The target was the ribonuclease VapC from Clostridia, a member of a family of bacterial toxins that cleave RNA. Its binding site lay mostly on helices and mixed hydrophobic side chains with polar and charged ones. The binder was a nanobody of 116 residues, numbered sequentially along the chain rather than by an antibody scheme.

Target sequence, possibly a single domain of the protein: MKKYVFDSYALLVYLQNEQGADLVEAMIEEAQNETAQILISAVNLGEVAYIIERAAGTKKLNEAMALLETLPIEVVNVNKEFALKAAKYKAKNPIAYADCFTLALGVQTGSQIVTGDPEFHKAADQASIIWLPEKIKAN

Starting nanobody: QVQLQESGGGLVQPGGSLRLSCAASGDISNALALGWYRQSPGKQRELVATIRILGGKDHVYSVKGRFTISRENAKNAWYLQMNSLKPEDTGVYYCHAFRILGPSSWGQGTQVTVSS

The two are predicted to dock like this:
């Protein structure tokens, strides 16, 4: 059974129908058909939540969360052990702490990390990554 | 700009059935999900059923096995079949078209009352 870890980028690509949404949709279909497992850390789900609320308000957030709850995606809660594992990755890598939760979850579960966030190039030797199309960052 | 109109609500005895219809006026092709919510007396609005549009395929989800959602693309419409209705199903039912980009669409609501 294939195992994927989504970060907030992957979920937002799906929700916003951006480039790469078709690949994310295919993975969700695999999980719906029980041929794959999809995980996301609660921290990265929280990132999706605040991005939606900041951009589109609380009503849109509630609608989006209701939809996300119908998806075959397992939210992994963060306990002390998980937070400390993510912290070790933060200490070693110049990436955001939230990304370290995705990294730690991917490594711990032997999953492929699904992202288009270029920050993950800085840790690509530590995990298996499926790359979504990259957005051009503003300087 | 898209307007949604529900129909098919009403008074029904326990154990009965109703079929709710939602007709959309305008383009809903960019919606990620089409669905039904309900608001029971004294409660918040809650999702009842939805069709996720994923890779050009419909993925149906329903909170209760007694409720079935379906759609007719050619008519720009979707439906909620409610069977074996119970008094607890009483409430206002709203159809909904979800978009992350731009405003979502809501119907005005149709009353469903399950009573002897």

All structures and binding effects here were computed from modelled interfaces, and none was measured. Each candidate carried substitutions in the binder and was compared with the best design so far.

## Candidate 1: L32K

Binder L32, in CDR1, rested against target Y14, L15 and L67. With lysine there, the nanobody was predicted to bind much more tightly, and L32K was carried forward. The lysine kept the contact with target Y14, hydrogen-bonded to its backbone and to N17, and formed a salt bridge with E25. It probably suited this spot because its hydrocarbon stem could lie against the tyrosine while its charged tip reached polar partners that leucine could not use.

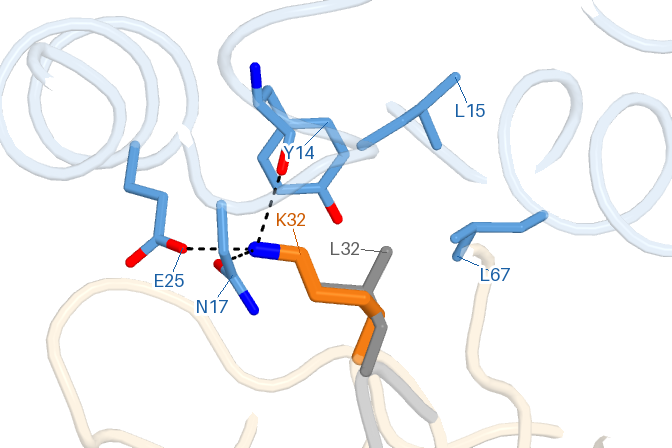
L32K is shown with target Y14, L15, N17, E25 and L67, with the old side chain gray, the new one orange and the target's residues blue. These views use one predicted model apiece and draw its polar contacts as dashes; only those that persist from model to model count as bonds in the text.

## Candidate 2: L54M/S104R

In CDR2, binder L54 touched target Y14 and I28, while S104 in CDR3 hydrogen-bonded to target K60 and E63. The pair of substitutions gave a large predicted loss. No reliable pose emerged, so there were no new contacts to interpret. A bulky, positive arginine might have fitted poorly beside target K60, but its effect could not be separated from the methionine's.

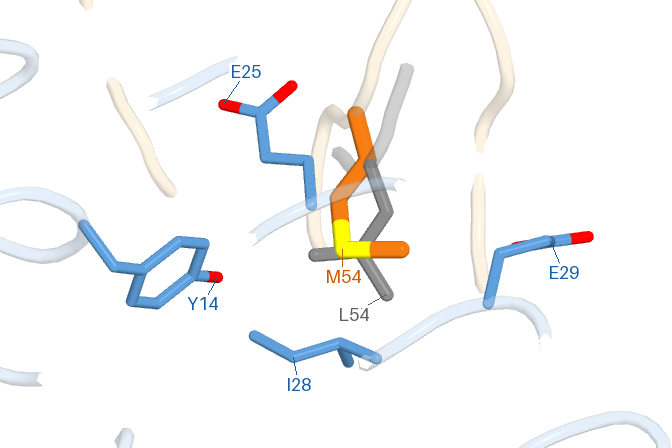
L54M is shown with target Y14, E25, I28 and E29.

## Candidate 3: R52E/F98R

Binder R52, in CDR2, hydrogen-bonded to target Q32 and T70 and lay against L67 and L71. Binder F98, in CDR3, covered target K60, E63, A64 and L67. This candidate was expected to be a far weaker binder, and its placement on the target was uncertain. Glutamate could not donate arginine's hydrogen bonds, and arginine at 98 brought a charge to a partly hydrophobic patch. Either could have been responsible.

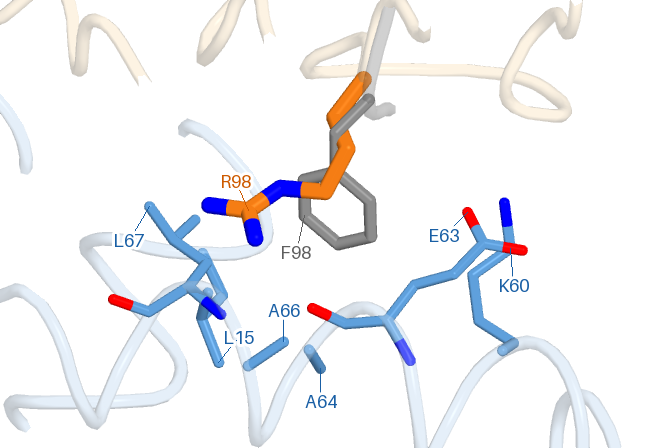
F98R, laid onto the earlier design's pose, is shown with target L15, K60, E63, A64, A66 and L67.

## Candidate 4: G55A/K57H

Both positions lay in CDR2, where the backbone of G55 hydrogen-bonded to target E25 and K57 formed a salt bridge with target E29. The predicted effect was positive, and both substitutions joined L32K in the best design so far. Binder A55 kept the backbone bond, H57 both hydrogen-bonded to and leaned on target E29, and nearby L54 gained contacts with target E29 and L71. A snugger loop may have outweighed the lost salt bridge, though neither substitution could be credited alone.

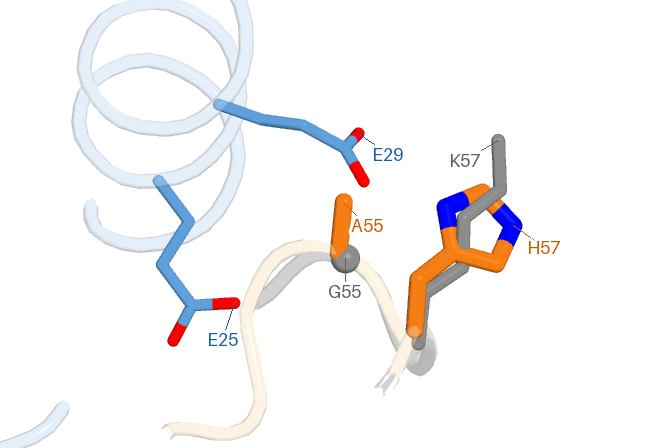
G55A and K57H are shown with target E25 and E29.

## Candidate 5: K32S

Binder K32 lay against target Y14, hydrogen-bonded to its backbone and paired with E25. Shortening it to serine produced a large predicted loss. The serine only grazed target L15, and several CDR2 contacts with target T70 and I28 disappeared. Polarity alone was evidently insufficient, and the position seemed to need lysine's reach and charge.

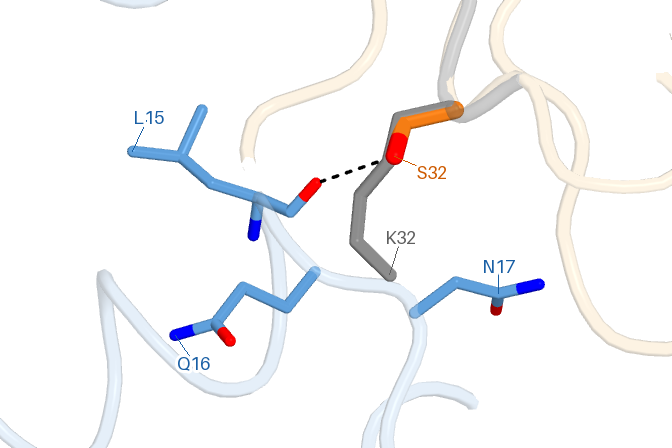
K32S is shown with target L15, Q16 and N17, with the old binder laid onto the new pose.

## Candidate 6: F98Y/R99Y

Binder F98 sat on target K60, E63, A64 and L67, and its neighbor R99 bonded to K60 through its own backbone. The double tyrosine variant was predicted to bind much more weakly. Both tyrosines nevertheless kept those contacts, and only the bond from binder K32 to the backbone of target Y14 was lost. The contacts did not explain so large a change.

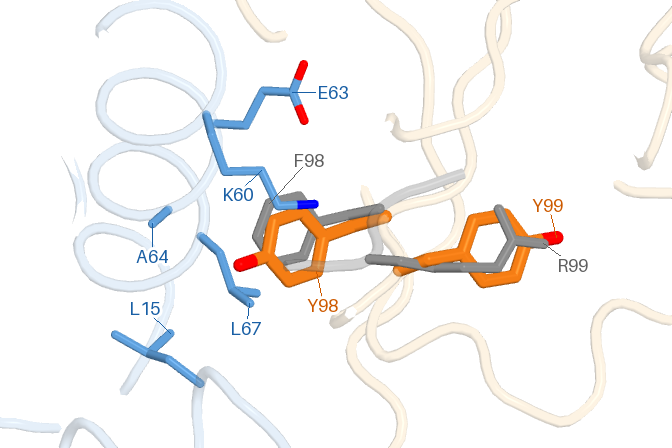
F98Y and R99Y are shown with target L15, K60, E63, A64 and L67.

## Candidate 7: R52L/F98S

Binder R52 hydrogen-bonded to target Q32 and T70 and touched L71, while F98 covered the patch from target K60 to L67. The predicted effect was strongly negative. Leucine still touched target T70 and L71 but made no hydrogen bonds, and serine scarcely reached L67. Binder I100 and L101 found new contacts, while K32 lost its hold on target Y14. The missing bonds and the missing ring were both plausible causes.

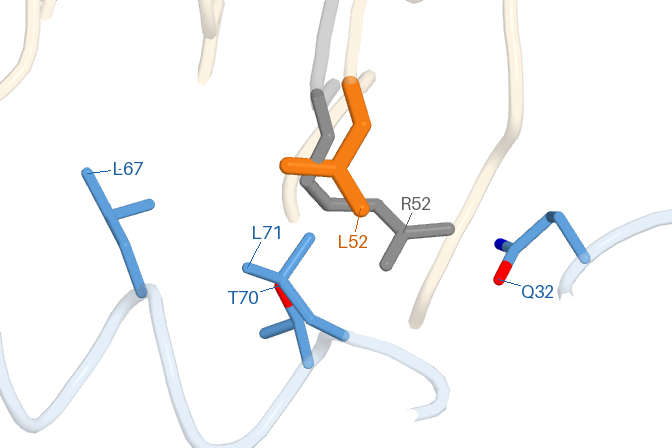
R52L is shown with target Q32, L67, T70 and L71.

## Candidate 8: L54G

By now binder L54 nestled among target Y14, I28, E29 and L71. Without that side chain, the nanobody was expected to be a much weaker binder. Glycine made only a faint contact with target E25, and binder T50, R52 and H57 each lost an interaction. The leucine probably both filled a hydrophobic hollow and steadied the rest of CDR2.

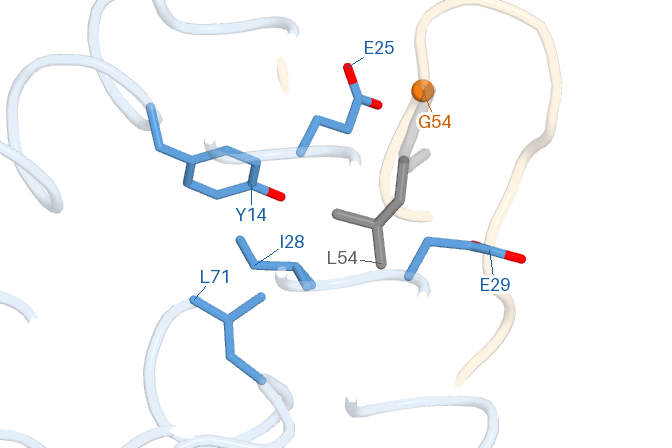
L54G is shown with target Y14, E25, I28, E29 and L71.

## Candidate 9: A33F

Binder A33, in CDR1, only brushed target L67. Phenylalanine in its place brought a large predicted loss. The ring did settle against target L67 and L71, but binder R52 lost its hydrogen bonds to target T70 and took over the salt bridge with E25 from binder K32. The added bulk apparently displaced interactions worth more than the new hydrophobic contact.

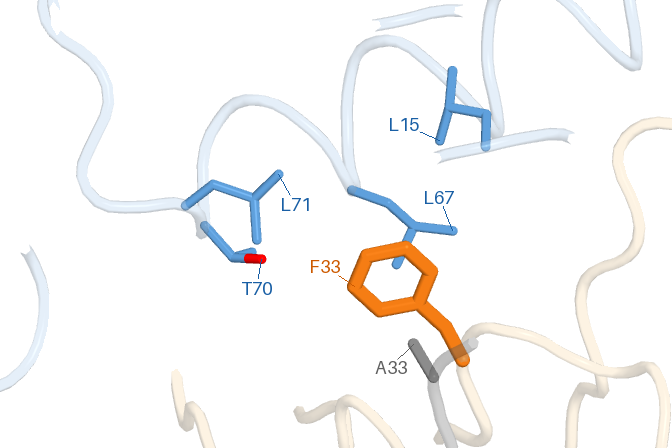
A33F is shown with target L15, L67, T70 and L71.

## Candidate 10: H59R/P103T

In CDR2, binder H59 hydrogen-bonded to target E29 and lay against E29 and Q32, while P103 in CDR3 hardly met target K60. This candidate was predicted to bind more weakly. Arginine formed a salt bridge with target E29 and still touched Q32, threonine remained marginal, and binder L54 lost contact with E29. A looser fit around the glutamate or a more flexible CDR3 could have outweighed the new charge pair.

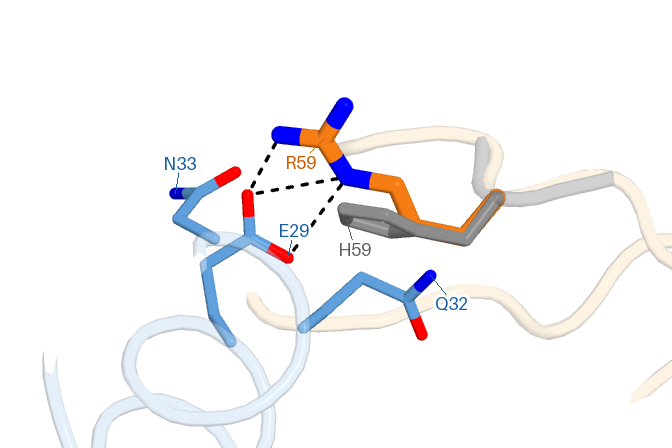
H59R is shown with target E29, Q32 and N33.

## Candidate 11: F98I

Here the ring of binder F98, spanning target K60, E63, A64 and L67, was exchanged for a branched aliphatic side chain. The result was a large predicted loss. Isoleucine held no stable contact with the target, and binder I100 gained target A64 while losing Q16. Hydrophobicity alone therefore seemed inadequate without phenylalanine's length and flat shape.

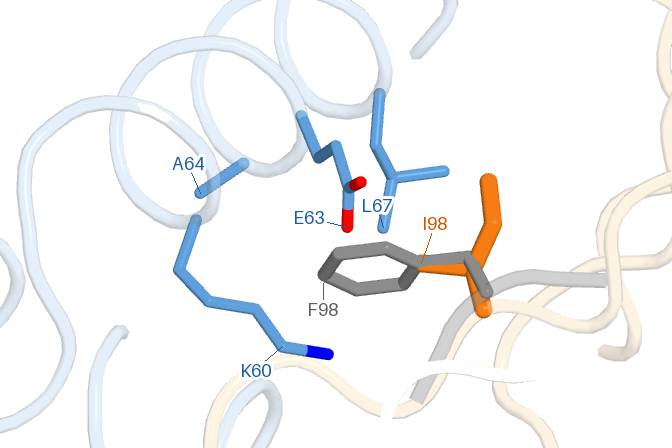
F98I is shown with target K60, E63, A64 and L67.

## Candidate 12: F98D

The same phenylalanine, lying across target K60, E63, A64 and L67, was next replaced by aspartate. The nanobody was predicted to bind far more weakly. The new carboxylate sat close to target E63, so charge repulsion probably added to the cost of losing the ring. A new hydrogen bond from binder W106 to E63 did not compensate.

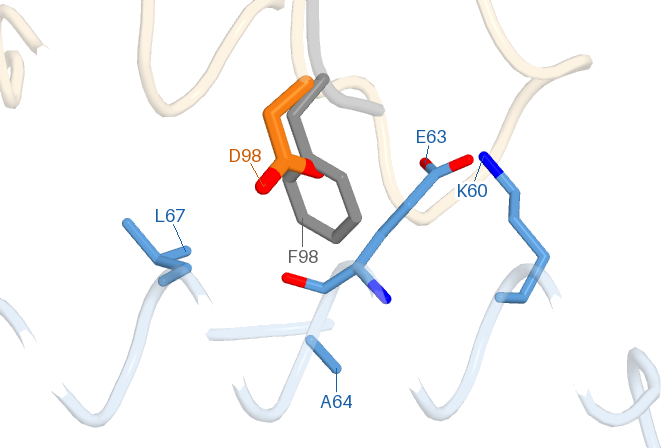
F98D is shown with target K60, E63, A64 and L67.

## Candidate 13: L54F

Binder L54, surrounded by target Y14, I28, E29 and L71, became a larger aromatic residue. The predicted effect was markedly negative. Phenylalanine lay against target D22 and E25 instead, while binder A55 lost its bond to E25 and H57 lost contact with E29. The ring seemed too large for the leucine's hollow and probably pushed the loop out of place.

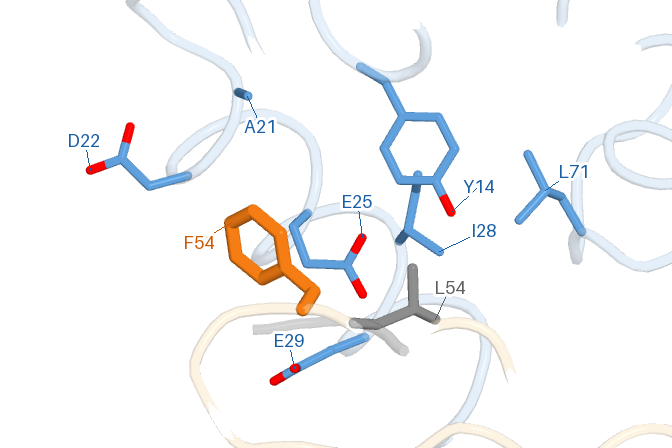
L54F is shown with target Y14, A21, D22, E25, I28, E29 and L71.

## Candidate 14: A33S

This substitution added a hydroxyl to binder A33, which had minimal contact with target L67. Predicted binding was essentially unchanged, and alanine was retained. Serine touched L67 just as lightly. Together with A33F, this suggested that small size mattered more here than polarity.

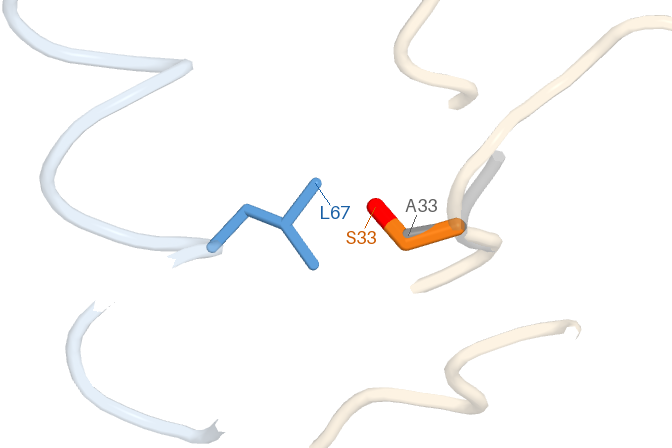
A33S is shown with target L67.

## Candidate 15: A33G/L54S

Binder A33 skimmed target L67, and L54 filled the space among target Y14, I28, E29 and L71. With both made smaller, a much weaker binder was expected. Glycine still skimmed L67, while serine traded the leucine's contacts for a hydrogen bond to target E29. Binder T50 and H57 lost the same contacts as with L54G, which pointed to position 54, although A33G was not tested alone.

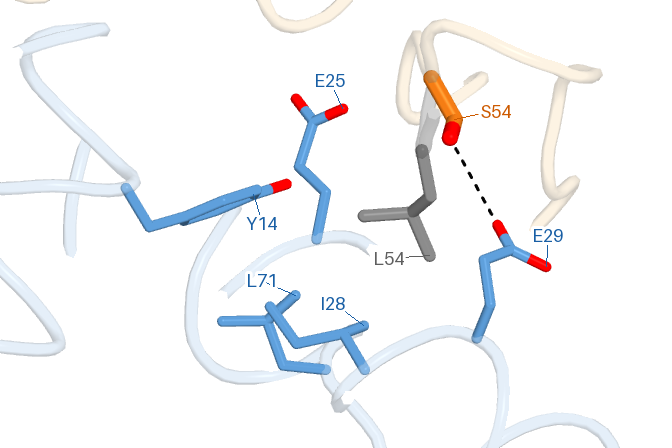
L54S is shown with target Y14, E25, I28, E29 and L71.

## Candidate 16: L54A/F98L

Binder L54 touched target Y14, I28, E29 and L71, and F98 touched target K60, E63, A64 and L67. Trimming both led to a large predicted loss. Alanine reached only target E25, leucine kept only E63 and L67, and binder K32 lost its salt bridge. Both patches were probably underfilled, but the share of each substitution was unknown.

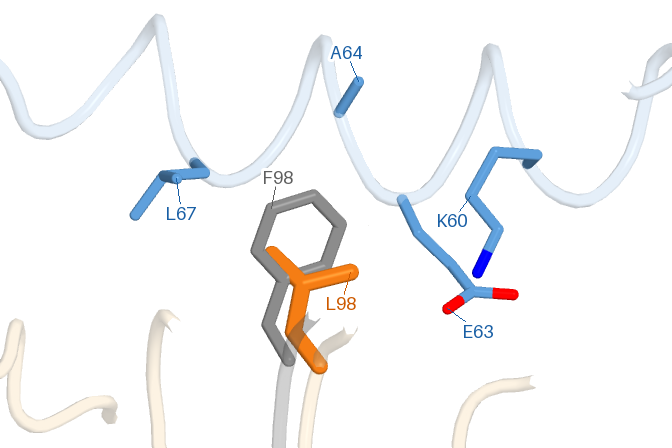
F98L is shown with target K60, E63, A64 and L67.

## Candidate 17: R52K/R99Y

Binder R52 bonded to target Q32 and to both the side chain and backbone of T70, while the backbone of R99 bonded to target K60. The variant was predicted to bind much more weakly. Lysine kept most of these interactions and touched target L67, but lost the bond to the T70 side chain. Tyrosine kept the backbone bond. Such modest changes hardly explained the outcome, and R99Y, shared with candidate 6, was as much a suspect as R52K.

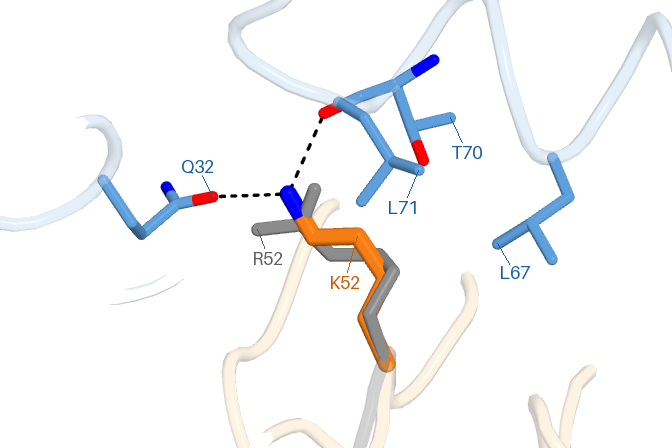
R52K is shown with target Q32, L67, T70 and L71.

## Candidate 18: R99G

Binder R99 met target K60 only through a backbone hydrogen bond. With glycine, the predicted effect was neutral, and arginine was retained. Glycine made no lasting target contact. Binder K32 and R52 each lost a hydrogen bond and I100 lost target L15, while F98 gained L15 and W106 bonded to target E63. The arginine side chain appeared dispensable, and these small shifts may have cancelled out.

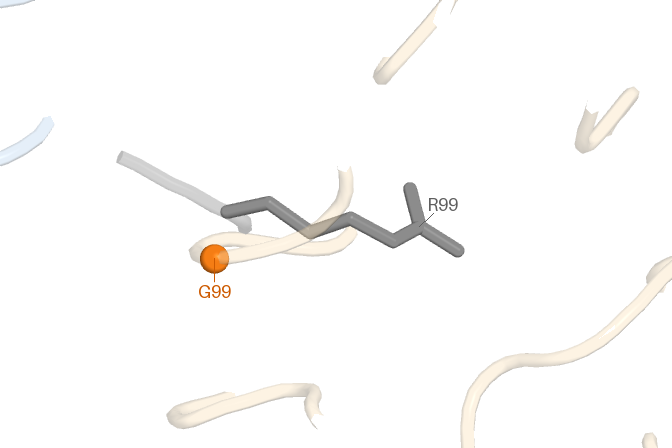
R99G is shown with no target residue close enough to be drawn.

## The resulting design

The best design overall was candidate 4, carrying L32K/G55A/K57H. It was predicted to bind much more tightly than the starting nanobody, and its interface was modelled with confidence.

Final nanobody: QVQLQESGGGLVQPGGSLRLSCAASGDISNAKALGWYRQSPGKQRELVATIRILAGHDHVYSVKGRFTISRENAKNAWYLQMNSLKPEDTGVYYCHAFRILGPSSWGQGTQVTVSS

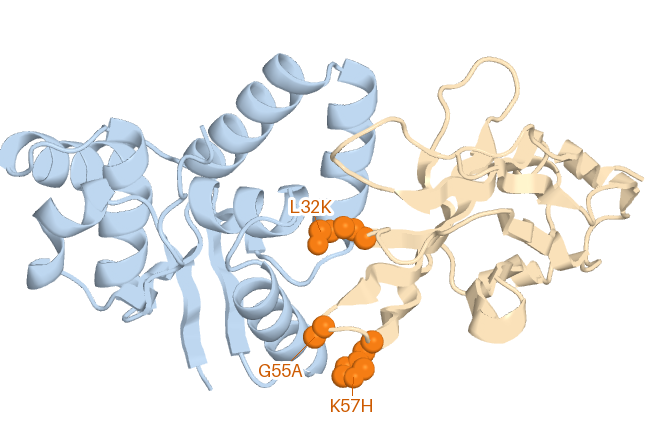
The whole final complex is shown with the target pale blue, the binder pale orange and the side chains that differ from the start as orange spheres.

## What this target favored

The predictions favored a long, positive side chain at binder position 32, with lysine reaching target Y14 and E25. They favored leucine at 54, fitted among target Y14, I28, E29 and L71, and phenylalanine at 98, spread across target K60, E63, A64 and L67. Position 33 was best kept small, as alanine or serine.

In CDR2, the preferred arrangement had A55 and H57 together beside target E25 and E29, with H59 also on E29 and R52 bonding to target Q32 and T70. The evidence for these was less direct, since none was changed alone. Binder H96, I100, S104 and W106 completed the modelled interface without being tested individually, whereas R99 could give way to glycine.

The predictions argued against bulk at 33, a smaller or aromatic residue at 54, and loss of the ring at 98, where a negative charge also faced target E63. New hydrophobic contacts or salt bridges did not by themselves ensure a predicted gain, and the favored side chains were those that fitted their own patch while leaving neighboring interactions largely intact.